Substitutions in a minibinder against a gammaproteobacterial thioredoxin-like protein

Target, a thioredoxin-like protein from Gammaproteobacteria: MISKQLKSLAMFSGLFLALITNNAFAINVGDTAPNFKLPRLETEGSIQLKFYRGKVVYVDFWASWCGPCRLSLPELNKLRKQYRRQGFEVIAINLDEEKDEAMAFLKEFPVAYPTARDVEGTTPDEYGLKGMPTAYLIDRQGKVSWIHEGFKITDAEALSTKIASLLKSKK

Starting binder: MTEEEFEEFLDNNDFPEWAKEAERKAYRELKEEGLDPRDLSVREKLAVYKEGFKEYPDDEGYSFRFPQ

Modelled complex:
């Protein structure tokens, strides 16, 4: 079953994409976060990262089958409430193949921050995801300040400190 | 990616044992198909790893990682 799906994906995305993906694994702290324009998950319209210049943004890659996402989404919602008026926002990019699985998850773990869907998977390749869950804390100038791999409850305090520090920069 | 390179990848990361087994399952399935995990897009890797995650209970704070 899995191998047939993977072969179908590989044949559709093709042999020629293998060479392109090698360069997509190189995002580092200090780099400009790649822009994206993705459909919203819960409503109509789209989300574009470049329209958030001037804000500190946490771009979170998640999926309904991601165990630690059950911990991260509620904590990110709390942090967003705490810092939103100072210029902090979360953008959550969903990677589920089926929209209904993502929607069921958000029904169980509702959040107030924008959620987008990337069914084609181009955005995680552009960011060079090395695993999941993974998130990118982005400063007001659009530069990656921290790459947050995994999520433990104990990470919330360190994340809050990083957010507060970046918010002090007015640029 | 050879089996030796893959086992080195596992040894160089701080995986719990259940996560190592999930990673090995994904590696073996790719090898059966003649595929190298380094040649897959992130989307293709996620599709393989999704099934491994479903089999093993989540450990708070674990993130799986792709072989580089």
């Amino acid at each position: 079953m899995i191998s047939k799906q993977l072969k179908s994906l590989a044949m559709f995305s093709g042999l020629f994409l293998a060479l392109i993906t090698n360069n997509a694994f190189a995002i580092n702290v200090g780099d400009t976060a790649p822009n994206f324009k993705l459909p919203r998950l819960e409503t109509e319209g789209s989300i574009q990262l470049k329209f958030y210049r001037g804000k500190v943004v946490y771009v979170d890659f998640w999926a309904s089958w991601c165990g630690p996402c059950r911990l991260s989404l509620p904590e990110l919602n709390k942090l967003r409430k705490q810092y939103r008026r100072q210029g902090f926002e979360v953008i959550a990019i969903n990677l589920d193949e089926e929209k209904d699985e993502a929607m069921a998850f958000l029904k169980e773990f509702p959040v107030a921050y924008p959620t987008a869907r990337d069914v084609e998977g181009t955005t995680p390749d552009e960011y060079g995801l090395k695993g999941m869950p993974t998130a990118y804390l982005i400063d007001r100038q659009g530069k990656v300040s921290w790459i947050h791999e995994g999520f433990k409850i104990t990470d919330a305090e360190a994340l809050s400190t990083k957010i507060a520090s970046l918010l002090k920069s007015k640029k | 990616m050879t089996e030796e390179e893959f086992e080195e990848f596992l040894d160089n990361n701080d995986f719990p044992e259940w996560a190592k087994e999930a990673e090995r399952k994904a590696y073996r399935e790719l090898k059966e198909e003649g595929l190298d995990p380094r040649d897959l897009s992130v989307r293709e890797k996620l599709a393989v790893y999704k099934e491994g995650f479903k089999e093993y209970p989540d450990d708070e704070g674990y993130s799986f990682r792709f072989p580089q």

All structures and binding outcomes here come from computation, not experiment.

1. S41->F + R43->H modifies the starting binder, the initial template. Binder S41 grazes target D125, while R43 rests on target G121 and hydrogen-bonds to the backbones of L95, D118 and V119. Predicted binding is weaker. No reliable pose emerges; histidine may fit poorly here, or the bulky phenylalanine may interfere.

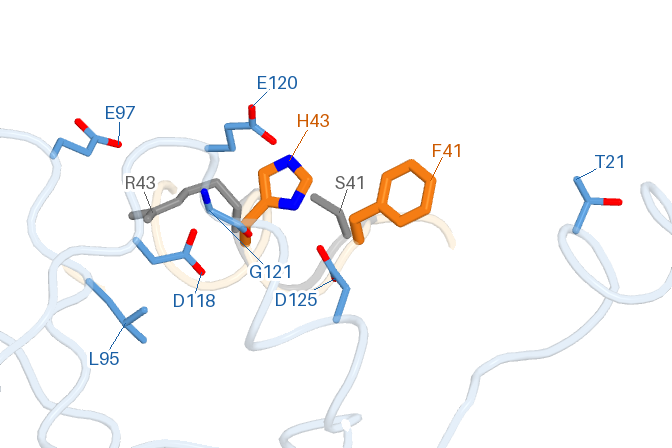
R43->H + S41->F near target L95, D118, G121 and D125, with old side chains gray, new ones orange and target residues blue. Dashes in these pictures mark polar contacts in a single prediction; some don't hold up in repeat predictions, and the text doesn't count them.

2. In W18->E + D58->P + F64->I, binder W18 has no stable contact, D58 touches target G67, and F64 lies against target W65 and M132, pairing backbones with the latter. The variant is expected to enhance affinity and becomes the template. I64 preserves the phenylalanine's contacts, while E18 and P58 make no lasting ones, leaving the gain unexplained.

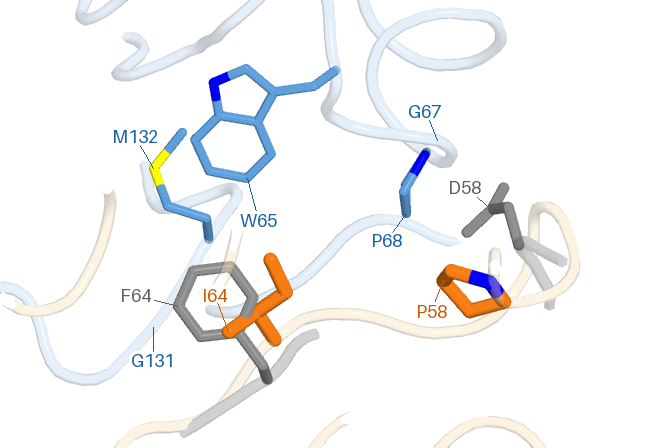
F64->I + D58->P with target W65, G67 and M132.

3. V42->K + F66->V replaces a valine touching target P124, D125 and L129 and a phenylalanine covering target L129, K130 and G131. The predicted effect is strongly negative. The binder cannot be placed confidently, perhaps because both hydrophobic contacts with target L129 are disturbed together.

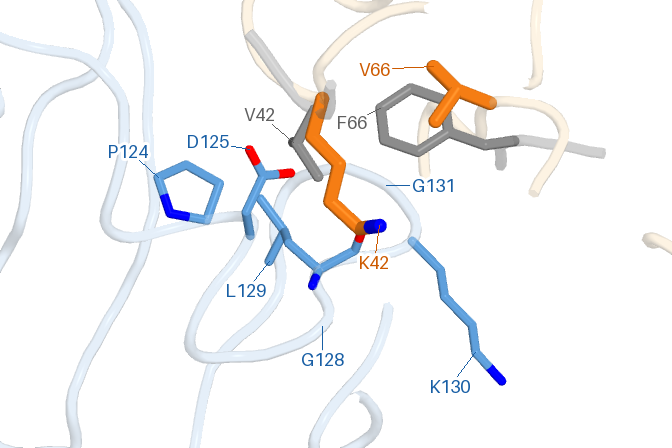
V42->K + F66->V with target P124, D125, L129 and K130.

4. E60->K reverses the charge of a binder loop residue that brushes target P68. Predicted binding is essentially unchanged, and the template stays. The lysine finds no steady partner, suggesting that charge matters little here.

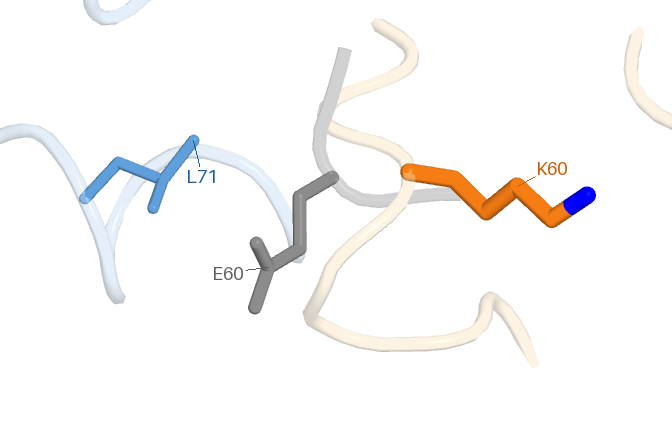
E60->K with target L71.

5. K50->R + F66->Y alters a helix 3 lysine, which touches target W65 and forms a salt bridge with E97, and the ring lying along target L129 to G131. The pair is expected to reduce affinity. Both substitutions are conservative, but without a dependable pose the cause remains unclear.

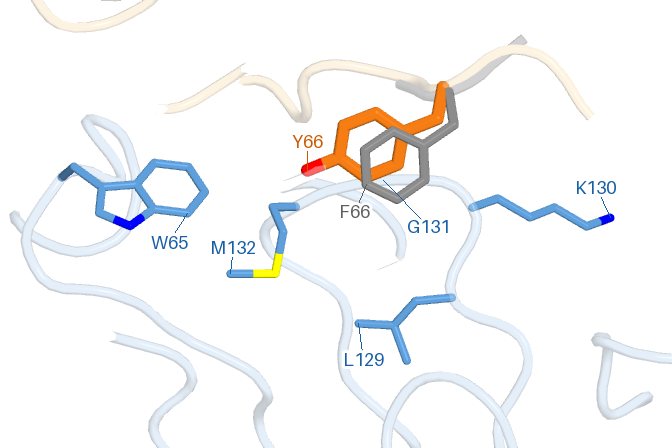
F66->Y, overlaid on the template's pose, with target L129, K130 and G131.

6. S63->L + I64->E changes a loop serine that skims target P68, M132, P133, G150 and F151, and the isoleucine against target W65 and M132. Predicted binding is much weaker. No pose is trustworthy; burying a carboxylate against nonpolar side chains is one plausible cost.

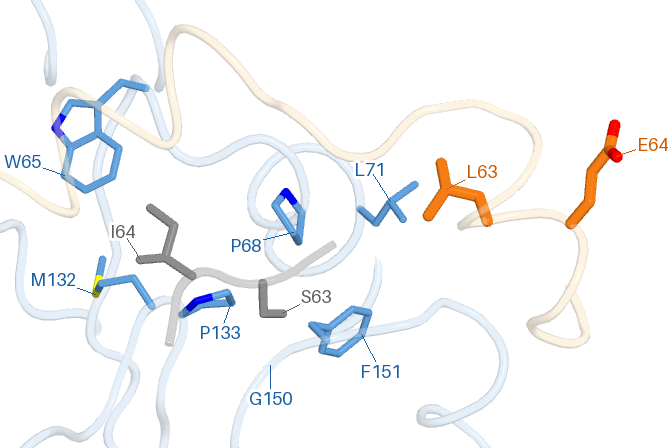
S63->L + I64->E, overlaid on the template's pose, with target W65, P68 and M132.

7. In R43->I + Q68->E, the template's R43 contacts only target G121, and its terminal Q68 grazes target K130. The predicted effect is neutral, and neither substitution is kept. Both new residues retain those contacts, and binder E33 reaches target I2. A positive charge at position 43 appears dispensable in this template.

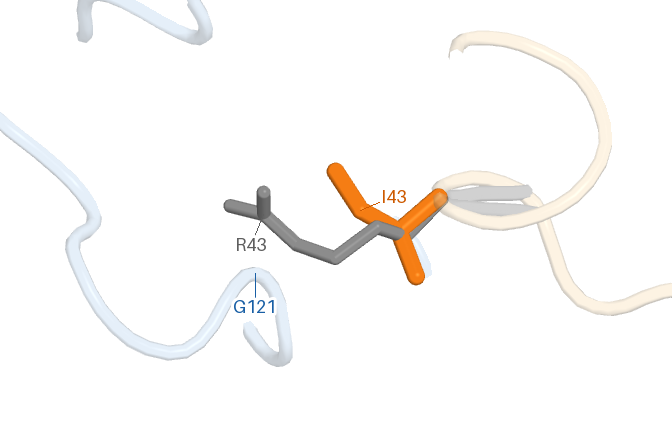
R43->I with target G121, the template overlaid on the new pose.

8. A47->R lengthens a helix 3 residue that scarcely reaches target E97. Predicted binding is stronger, making this variant the template. The arginine lies against E97 and forms a salt bridge with it, the likely source of the gain. The pose also shifts, and binder R43 hydrogen-bonds to the target V119 backbone.

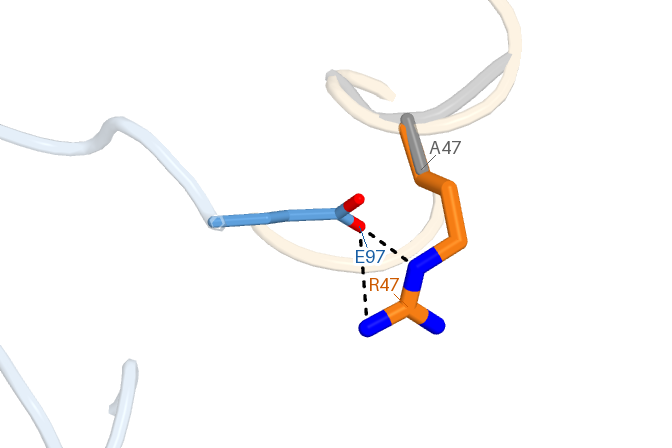
A47->R with target E97.

9. S63->I + I64->Q replaces the serine lightly touching target P68, M132, P133 and G150, and the isoleucine on target W65 and M132. The predicted effect is negative. I63 gains packing against target G131, M132 and E149, but Q64 keeps only the backbone bond to M132. Lost nonpolar contact at 64 may outweigh the additions.

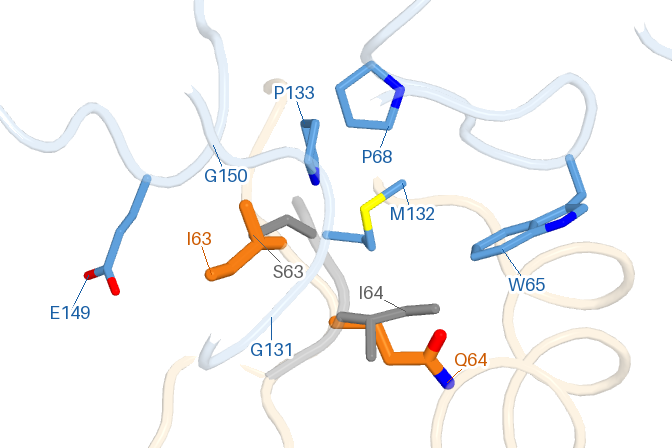
S63->I + I64->Q with target W65, G131, M132 and E149.

10. Y62->L + F66->Y changes two loop aromatics: Y62 brushes target P68, and F66 covers target L129 to G131. A large reduction in affinity is expected. L62 still brushes P68 and Y66 keeps the backbone bond to target K130, but the ring leaves L129, the pose shifts, and binder R43 loses its bond to target V119. The added hydroxyl may suit this site poorly.

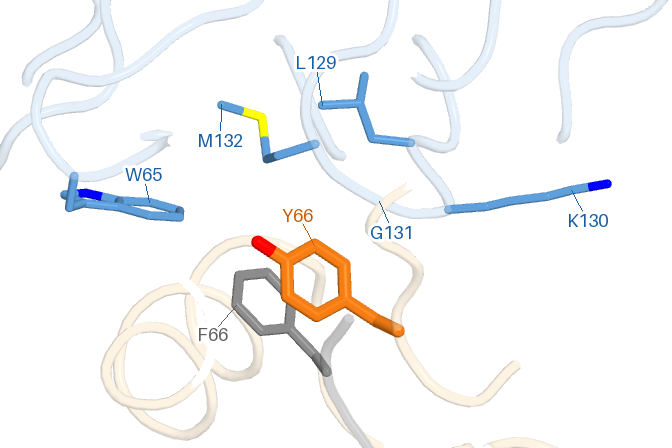
F66->Y with target L129, K130 and G131.

11. I64->T puts a smaller, more polar residue where isoleucine meets target W65 and M132. Predicted binding weakens. The backbone bond to M132 survives but both packing contacts disappear, suggesting that nonpolar bulk matters here. A salt bridge gained between binder R65 and target E149 does not compensate.

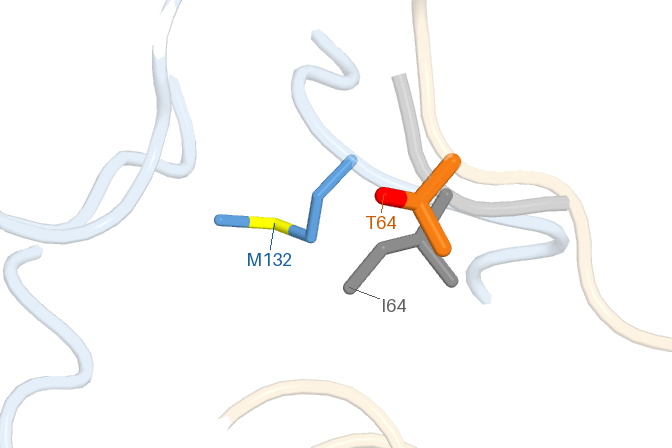
I64->T with target M132, the template overlaid on the new pose.

12. In E23->Q + R43->K, binder E23 lacks a steady partner, while R43 touches target G121 and hydrogen-bonds to the V119 and E120 backbones. The variant is expected to reduce affinity. K43 rests against E120 and G121 without those bonds, and binder F66 loses target L129. Lysine probably cannot reproduce arginine's hydrogen-bond geometry, though Q23 may also contribute.

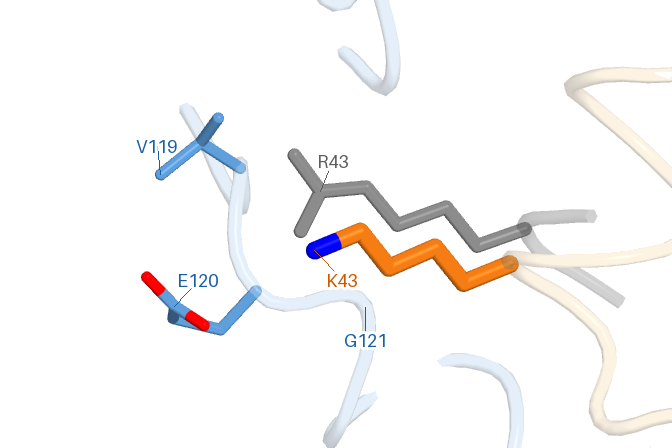
R43->K with target V119, E120 and G121.

13. S41->Q + R43->D + L46->M alters the serine near target D125, the arginine along target V119 to G121, and a leucine nestled among target W65, L95 and M132. Predicted binding is far weaker. No convincing pose results; repulsion between aspartate and the acidic target loop is one possible cause.

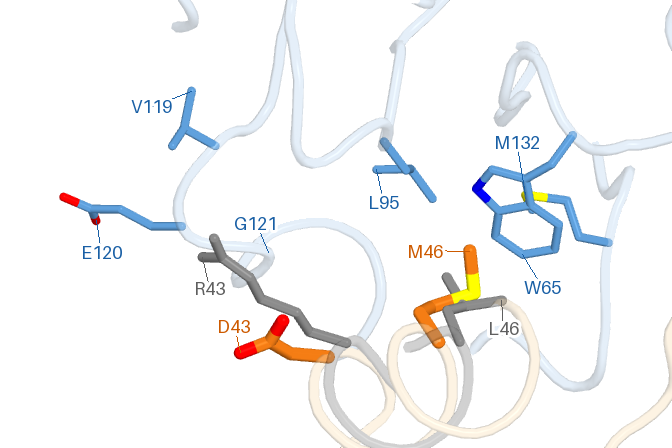
R43->D + L46->M with target W65, L95, E120 and M132.

14. L46->F + I64->F enlarges two binder residues that share target W65 and M132, with L46 also touching target L95. Here the predicted effect is negative. Both rings keep these partners, but binder F66 loses target L129, possibly through crowding.

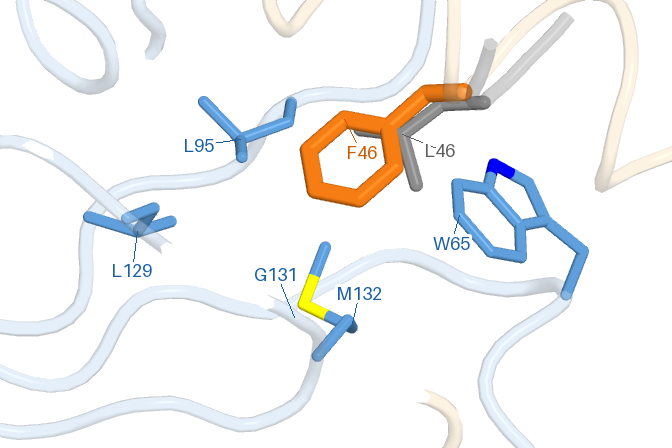
L46->F with target W65, L95, L129 and M132.

15. I64->E + R65->L replaces the isoleucine on target W65 and M132 and an arginine skimming target K130 and G131. This is expected to reduce affinity sharply. The binder's placement is uncertain, as in variant 6, consistent with glutamate being poorly tolerated at 64.

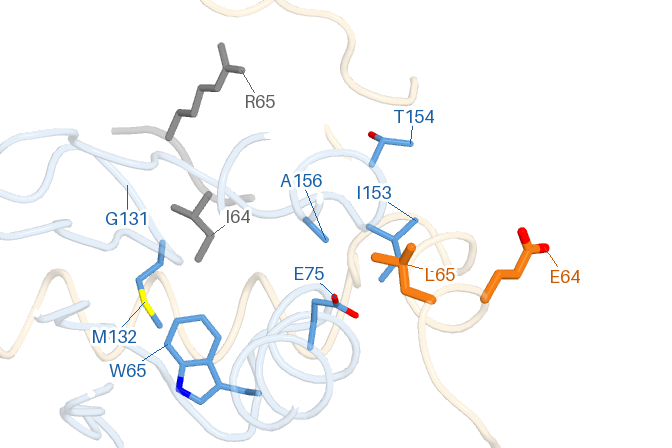
I64->E + R65->L, overlaid on the template's pose, with target W65, G131 and M132.

16. V42->S + V48->Y changes helix 3, where V42 touches target P124, D125 and L129 and V48 has no stable contact. The predicted effect is positive, and the variant becomes the template. S42 gives up L129 but adds a hydrogen bond to D125 alongside the existing backbone bond. Binder R43 trades its bond to the target E120 backbone for one to D118 and reaches E97. Since Y48 remains unengaged, the serine is the likelier contributor, although it is not tested alone.

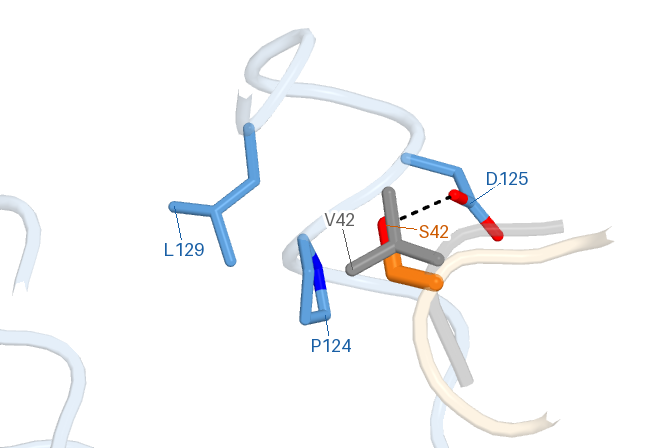
V42->S with target P124, D125 and L129.

17. R65->A + F66->Y shortens the arginine now resting on target E149 and adds a hydroxyl to the ring over target L129 to G131. Predicted binding is much weaker. A65 loses E149, Y66 loses G131, and binder L46 leaves target M132. These losses seem to outweigh new contacts with target K152 and I153.

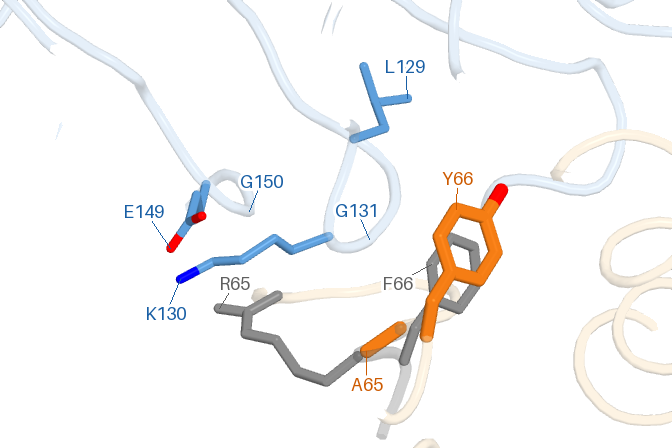
F66->Y + R65->A with target L129, K130, G131 and E149.

18. E33->D + Y56->V shortens a helix 2 residue and a loop residue, neither in steady contact with the target. The pair is expected to enhance affinity greatly and is kept. D33 stays unengaged and V56 only grazes target G67, so direct contacts do not explain the gain. Binder Y49 and F53 now meet target W65, and P58 meets target G67, although L46 loses target M132. An indirect repacking around W65 may be responsible.

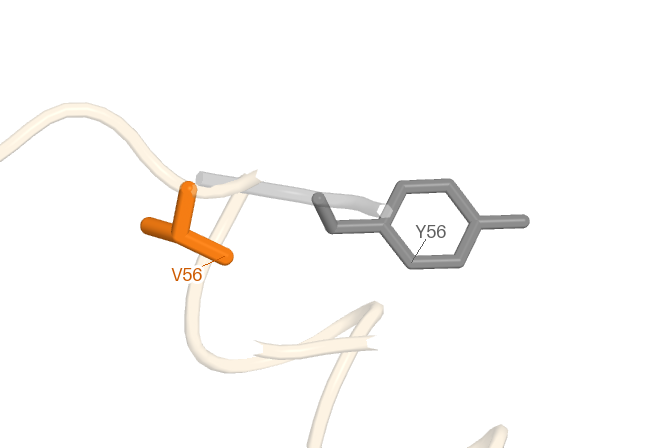
Y56->V, the template overlaid on the new pose, with no target residue close enough to draw.

The best design is variant 18, with far stronger predicted binding than the starting binder. It carries W18->E + E33->D + V42->S + A47->R + V48->Y + Y56->V + D58->P + F64->I.

Final binder: MTEEEFEEFLDNNDFPEEAKEAERKAYRELKEDGLDPRDLSSREKLRYYKEGFKEVPPDEGYSIRFPQ

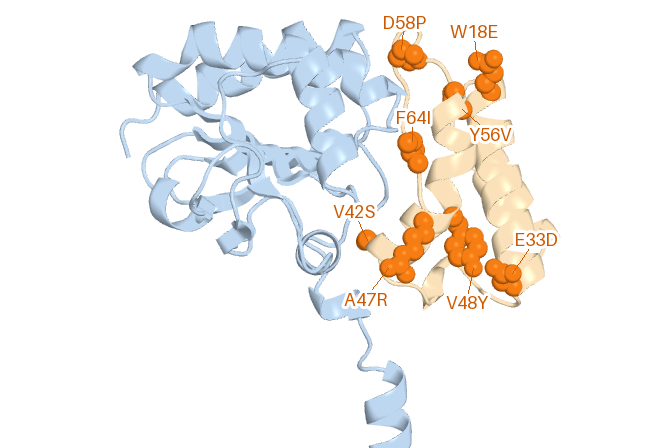
The final complex, with the target pale blue, the binder pale orange and side chains that differ from the start as orange spheres.

The predictions favor an interface built from binder helix 3 and the following loop. On the helix, polar residues suit the target's acidic patch: serine at 42 for target D125, arginine at 47 for target E97, and arginine at 43 for the backbone of target D118 and V119, although an earlier template tolerates isoleucine there. Binder L46, Y49, K50 and F53 supply aliphatic and aromatic surface around target W65, with K50 also pairing with target E101.

In the loop, binder positions 60, 62, 64 and 66 form backbone hydrogen bonds with target I153, F151, M132 and K130, respectively, and R65 pairs with target E149. The predictions favor nonpolar isoleucine at 64 and phenylalanine at 66, and argue against polar or acidic residues at 64. Tyrosine or valine at 66, replacements for L46, and histidine, lysine or aspartate at 43 also look best avoided, though each is seen only alongside other substitutions.